# Side-chain swaps in a minibinder against an AraC/XylS-type domain

A largely helical protein surface that mixes nonpolar, aromatic and charged groups poses a chemical problem: a binder must displace water from it and make up for any polar interactions lost along the way. Here that surface belonged to an AraC/XylS-type helix-turn-helix protein from Microbulbifer sp. A4B17, and the binder was a 73-residue minibinder.

Target sequence, possibly one domain of the protein: MDLIAINRSIPVNTDPLVEVRRIDLKICQSNNYDLVFNRIYKAIIVNLEDQNFTVGSLSKAAFLSRSQLYRNVKKNIGVSPQFLITWLRIKKGAQFLESGVDNITWISYSVGFKSSSHFSRRFRYQYGIPPSKYKCLHSTLKCII

Starting binder: DSLKELLKQLSNEFDNYPKSEDRKKFFNTIYAILTKAINILEKQKDKSKDEKKMLKKLKKMKEDVKEFIKEMQ

All structures and effects on binding are computational predictions, not experimental measurements. Each mutant carried two swaps in the binder and was compared with the parent, meaning the best design up to that point.

## P18D and F27L

The pairing of P18D in helix 1 with F27L in helix 2 was disfavored by the calculation. One swap introduced a negative charge, and the other replaced an aromatic ring with a smaller aliphatic group. Neither the starting design nor the mutant could be placed reliably on the target, so contacts offered no explanation.

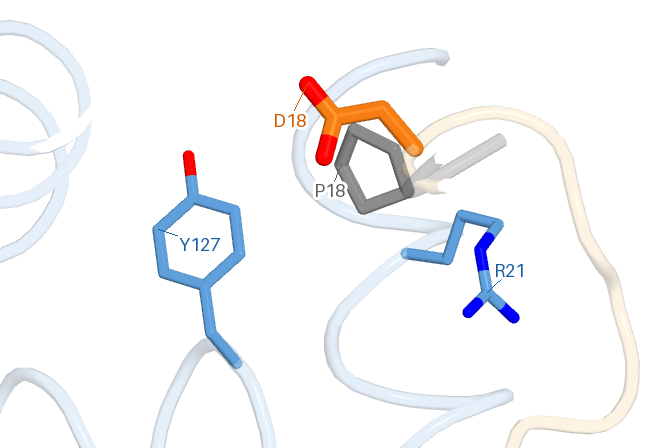
Binder swap P18D near target R21 and Y127, with the old side chain in gray, the new one in orange and target residues in blue. Dashes in these pictures mark polar contacts in a single prediction; the description keeps to bonds found in a majority of the models.

## S11K and K53R

With S11K in helix 1 and K53R in helix 3, predicted affinity rose. A well-defined binding pose emerged, in which K11 lay against target I145, while R53 made no consistent contact. Lysine has a hydrocarbon stem that serine lacks, which may have let it cover the isoleucine while keeping its charge in water. The two contributions could not be separated, and both swaps were carried forward.

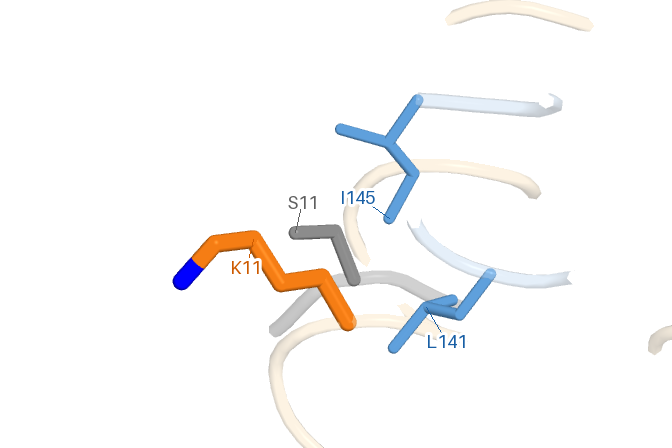
Binder swap S11K beside target L141 and I145.

## K11R and E21W

Together, K11R and E21W were predicted to destabilize the complex. In the parent, K11 rested on target I145, and the loop residue E21 only grazed target V18 and R21. The mutant had no reliable pose. Arginine preserved the positive charge, whereas tryptophan replaced an acid near a target arginine with a bulky ring, but either change could have been responsible.

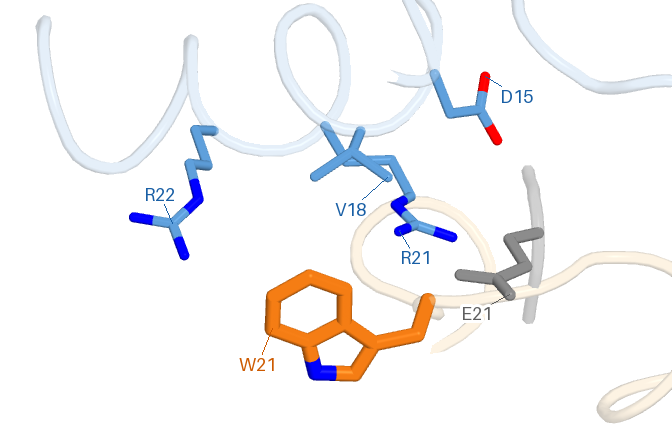
Binder swap E21W, overlaid on the parent's pose, near target D15, V18, R21 and R22.

## M61W and F68K

Predicted affinity fell sharply for M61W with F68K, both in helix 3. Binder M61 had packed against target L137 and T140, and F68 against target I129, K133 and L137. No convincing pose remained. A rigid indole may have fitted poorly where methionine could bend, and the new lysine would have brought positive charge to nonpolar residues and to another lysine.

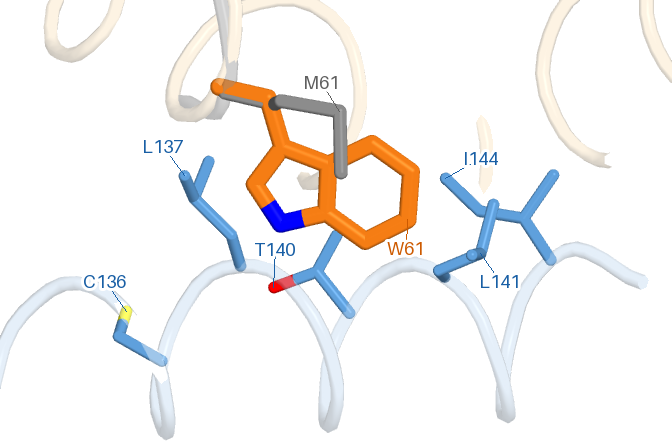
Binder swap M61W, overlaid on the parent's pose, with target C136, L137, T140, L141 and I144.

## S20D and D22G

The calculation disfavored the loop swaps S20D and D22G. Binder S20 had been in marginal contact with target L17, V18 and R21, and D22 with target R21. Such light contacts did little to explain why the pose became uncertain. Moving the acid and adding a flexible glycine may have altered the loop's shape.

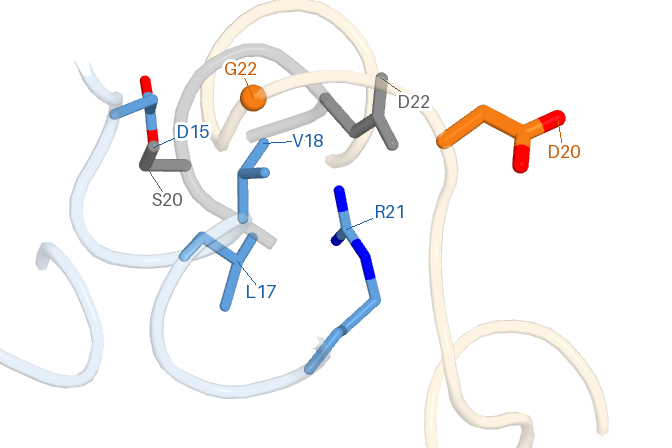
Binder swaps S20D and D22G near target D15, L17, V18 and R21.

## Y17V and S20L

A large drop in predicted affinity followed Y17V and S20L. In the parent, Y17 in helix 1 hydrogen-bonded to the backbone of target Y127 and packed against target Y127 and Y134, while S20 only skimmed the surface. The mutant could not be placed with confidence. Valine offers neither the reach nor the hydroxyl of tyrosine, making it a plausible cause, although leucine in the loop may have contributed.

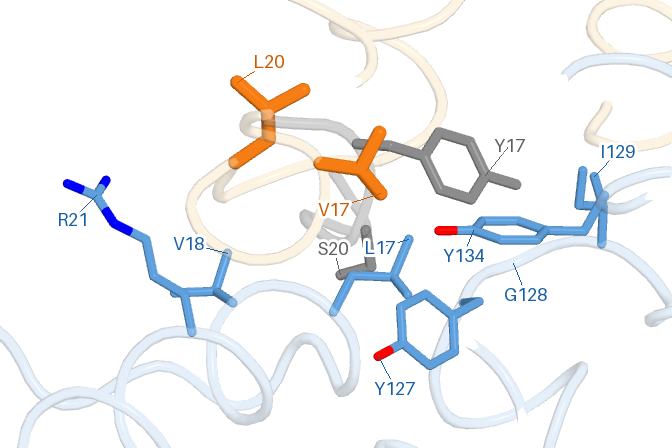
Binder swaps Y17V and S20L with target L17, V18, R21, Y127, G128, I129 and Y134.

## F14M and F68Q

F14M combined with F68Q was predicted to destabilize the complex. The parent's phenylalanines both met target L137: F14 from helix 1, where it also touched target H138 and L141, and F68 from helix 3, where it also touched target I129 and K133. The mutant lacked a dependable pose. Methionine remained nonpolar, so the polar glutamine seemed the greater chemical mismatch, though it was not tested alone.

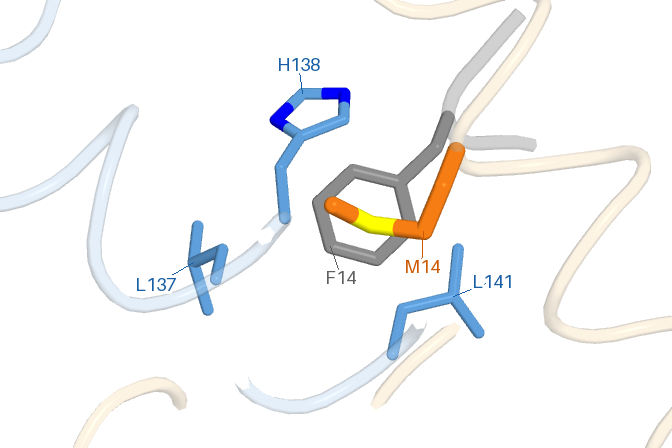
Binder swap F14M beside target L137, H138 and L141.

## S20E and L58H

The mutant carrying S20E and L58H was strongly disfavored by the calculation. Binder S20 had been peripheral, but L58 in helix 3 had packed on target I144. No clear pose survived. A polar imidazole is probably a poor substitute for leucine against an isoleucine. However, every mutant that replaced S20 had fared worse than its parent, so an effect on the loop remained possible.

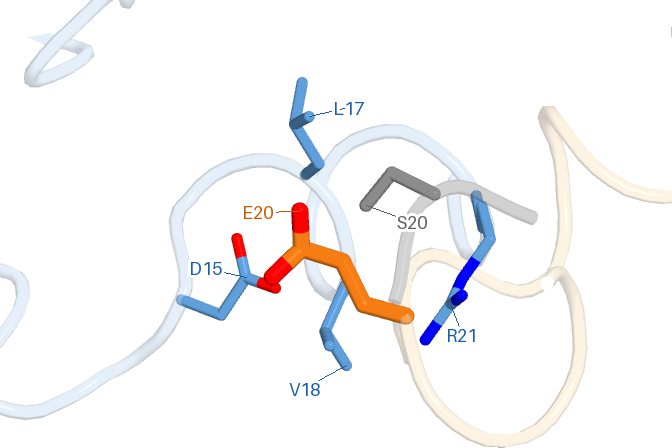
Binder swap S20E, overlaid on the parent's pose, near target D15, L17, V18 and R21.

## K19H and F27L

Predicted affinity fell steeply with K19H and F27L. At the end of helix 1, K19 had lain against target R21 and hydrogen-bonded to it through backbone, while F27 had packed on target I129. The pose was no longer reliable. F27L had now appeared in two disfavored mutants, suggesting that leucine covered I129 less well, but each time another swap accompanied it.

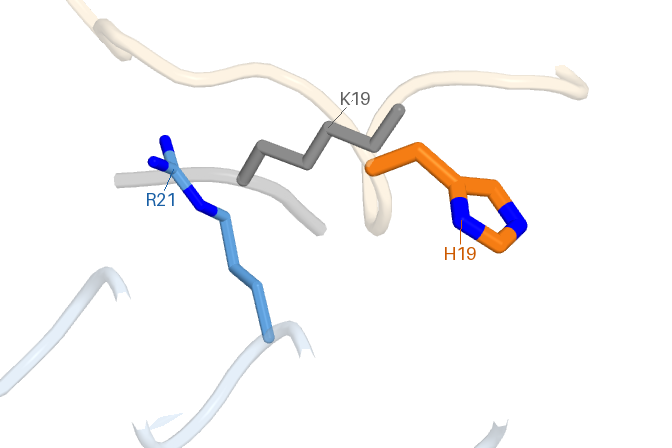
Binder swap K19H, overlaid on the parent's pose, beside target R21.

## K11Y and F14D

The helix 1 swaps K11Y and F14D were predicted to destabilize the complex severely. Binder K11 had covered target I145, and F14 had met target L137, H138 and L141. The calculation found no trustworthy pose for the mutant. Burying a carboxylate against leucines would be costly, which made aspartate the likelier problem without clearing the tyrosine.

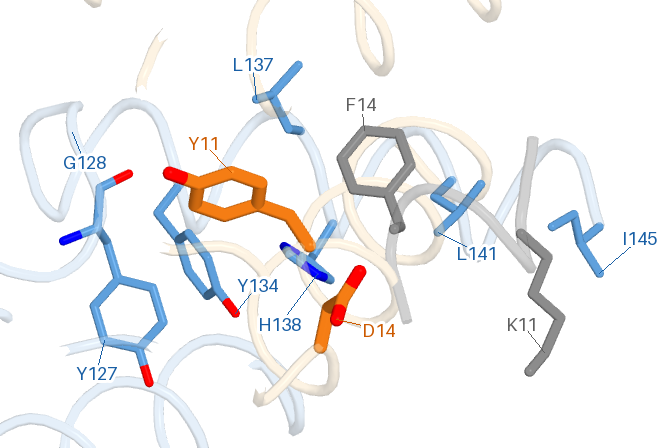
Binder swaps K11Y and F14D, overlaid on the parent's pose, with target Y127, G128, Y134, L137, H138, L141 and I145.

## K19R and K57Y

With K19R and K57Y, predicted affinity rose sharply. In helix 3, K57 had touched only target C143, whereas Y57 spread across target T140, C143 and I144. A broad ring plausibly suited this weakly polar surface better than a charged chain. Residue 19 exchanged its contacts with target R21 for packing against target D24.

The surrounding interface also shifted. Binder M61 gained contact with target I144 as binder L7 and M54 lost their packing there, binder E21 settled against target R21, and binder K60 no longer lay close to the like charge of target K133. Neither swap could take sole credit, and both entered the parent.

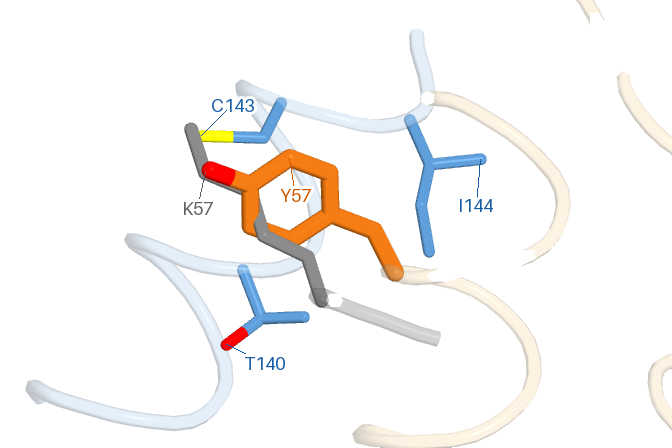
Binder swap K57Y against target T140, C143 and I144.

## F14H and P18V

The calculation heavily disfavored F14H with P18V. In the parent, F14 packed on target L137, H138 and L141, and P18 on target Y127. The mutant had no secure pose. Histidine kept a ring but made it polar, probably a poor match for the leucines. Valine may also have changed the local backbone or lost proline's fit against the tyrosine.

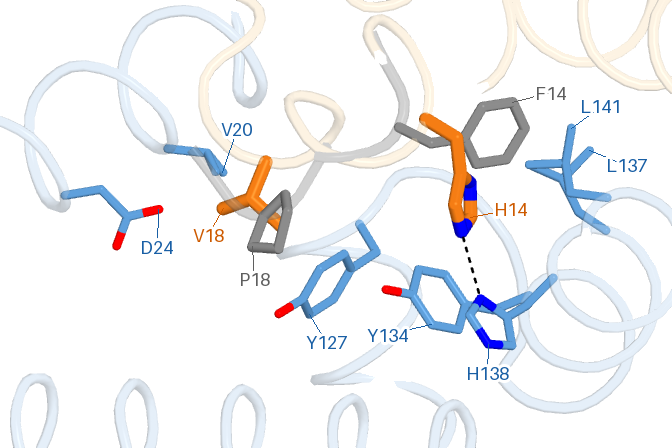
Binder swaps F14H and P18V with target V20, D24, Y127, Y134, L137, H138 and L141.

## L7A and M54F

Predicted affinity dropped markedly for L7A in helix 1 with M54F in helix 3. By this stage L7 only brushed target I144 and I145, and M54 only brushed I144, so their contacts did not account for the loss of a reliable pose. Shrinking one nonpolar residue and enlarging another may have disturbed packing between the binder's own helices.

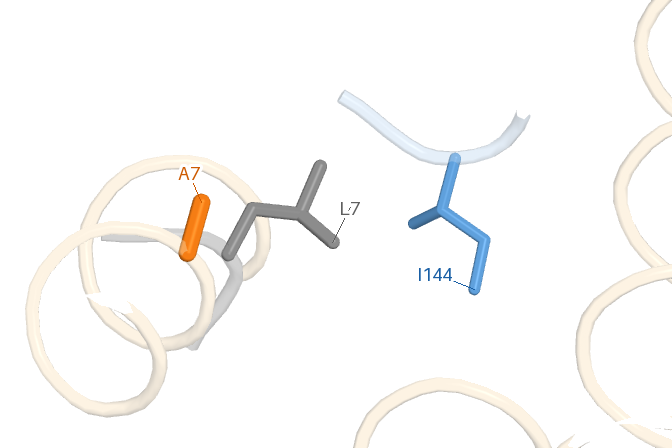
Binder swap L7A, overlaid on the parent's pose, near target I144.

## K60Q and M61T

The adjacent swaps K60Q and M61T were predicted to destabilize the complex substantially. Binder K60 had made only glancing contact with target C136 and T140, but M61 had reached target L137, T140, L141 and I144. The mutant's placement was uncertain. Threonine, being short, polar and branched near the backbone, was unlikely to fill the same space.

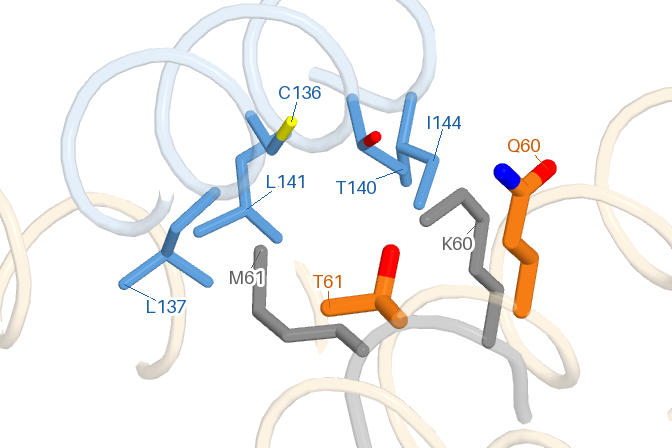
Binder swaps K60Q and M61T with target C136, L137, T140, L141 and I144.

## R19Y and R23K

R19Y with R23K was favored by the calculation. Where R19 had packed only on target D24, Y19 lay against both target R21 and D24 and hydrogen-bonded to D24. Tyrosine can offer a ring face to arginine and a hydroxyl to a carboxylate, which may explain the gain. In helix 2, K23 kept the contacts of R23 with target Y127 and G128. Both swaps were retained, with their separate effects unresolved.

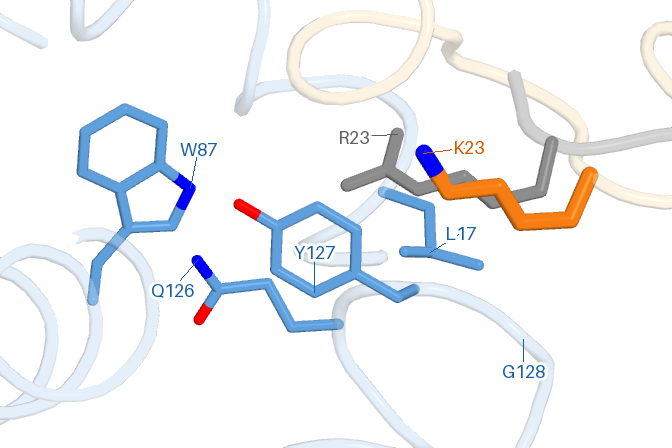
Binder swap R23K with target L17, W87, Q126, Y127 and G128.

## E21D and M61P

For E21D with M61P, predicted affinity fell a long way. Binder E21 had packed on target V18, whereas D21 lay against target R21 and formed a salt bridge with it. P61 kept contact with target T140 and L141 but lost methionine's reach to L137 and I144. Binder Y57 also lost its packing on target T140 and C143, and binder L10 moved from target L141 to I145. Proline probably distorted helix 3, and the new salt bridge did not rescue the mutant.

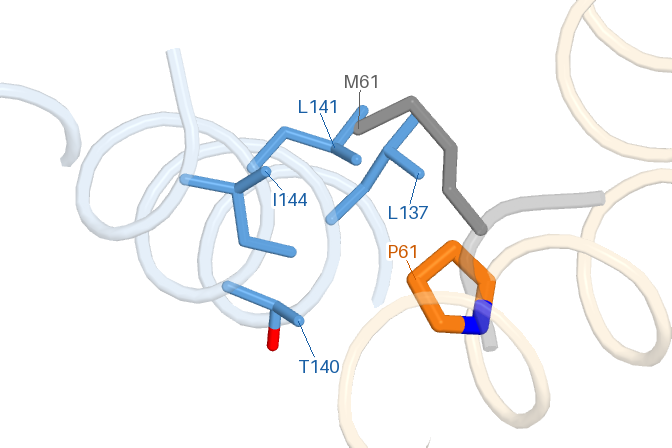
Binder swap M61P with target L137, T140, L141 and I144.

## F14V and F26A

F14V and F26A were together predicted to stabilize the complex, and both were kept. In this parent, F14 packed on target L137 and L141, and the smaller V14 preserved those contacts. Residue 26, in helix 2, had no lasting target contact before or after. Binder L10 gained packing on target I144, while binder K23 lost it on target G128.

Removing bulk may have let the helices settle differently, although the contacts did not clearly explain the gain. Position 14 evidently needed no aromatic ring in this setting. The earlier loss with nonpolar methionine could have reflected its different shape or the accompanying F68Q.

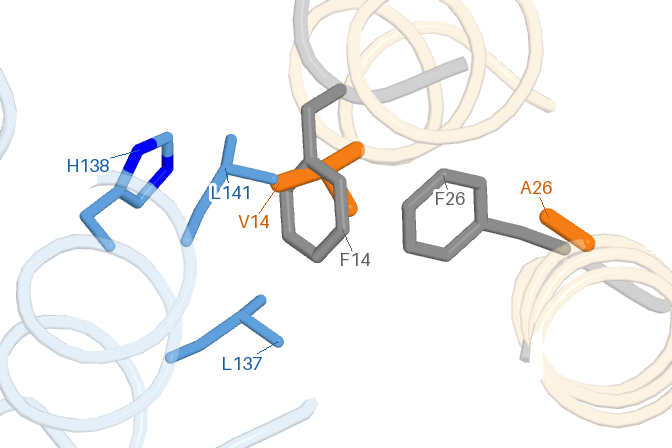
Binder swaps F14V and F26A, with the old binder overlaid on the new pose, and target L137, H138 and L141 drawn.

## The resulting design and its interface

This last mutant was the best design overall. Relative to the start it carried S11K, F14V, K19Y, R23K, F26A, K53R and K57Y, and it had a confidently modelled interface and much higher predicted affinity.

Final binder: DSLKELLKQLKNEVDNYPYSEDKKKAFNTIYAILTKAINILEKQKDKSKDEKRMLKYLKKMKEDVKEFIKEMQ

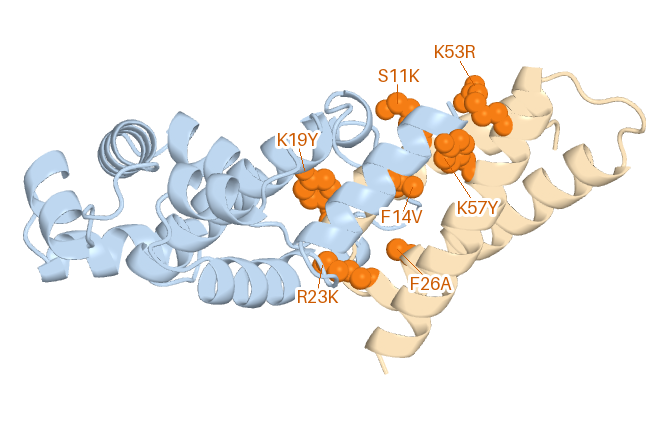
The whole final complex, with the target in pale blue, the binder in pale orange and side chains that differ from the start as orange spheres.

The predictions favored nonpolar coverage of the target stretch formed by L137, T140, L141, C143, I144 and I145. The binder supplied it through aliphatic residues at L10, V14 and L58, a long flexible side chain at M61, a broad ring at Y57 and the stem of K11. Beside this stretch, binder F27 and F68 covered target I129, and F68 also reached target K133 and L137. Target Y127 was met by binder P18, K23 and Y17, the last adding a hydrogen bond to its backbone and packing on target Y134.

Polar contacts completed the model: binder R53 hydrogen-bonded to the backbone of target C143, and binder E71 formed a salt bridge with target K133. Neither E71 nor its neighbor M72, which lay on target G128, was ever varied. Tyrosine at binder position 19 belonged to a favored pair, although its contacts with target R21 and D24 were not evident in the final interface.

The calculation disfavored mutants that put polar or charged groups at binder positions 14, 58 or 68, shortened Y17 or F27, or replaced M61 with tryptophan, threonine or proline. Mutants altering P18, loop residues 20 to 22, or the L7 and M54 pair also fared worse. Because the swaps came in pairs, these position-by-position preferences remained inferences. Overall, the predictions favored well-fitted nonpolar side chains on intact helices, with hydrogen bonds and charge placed where the target offered a partner.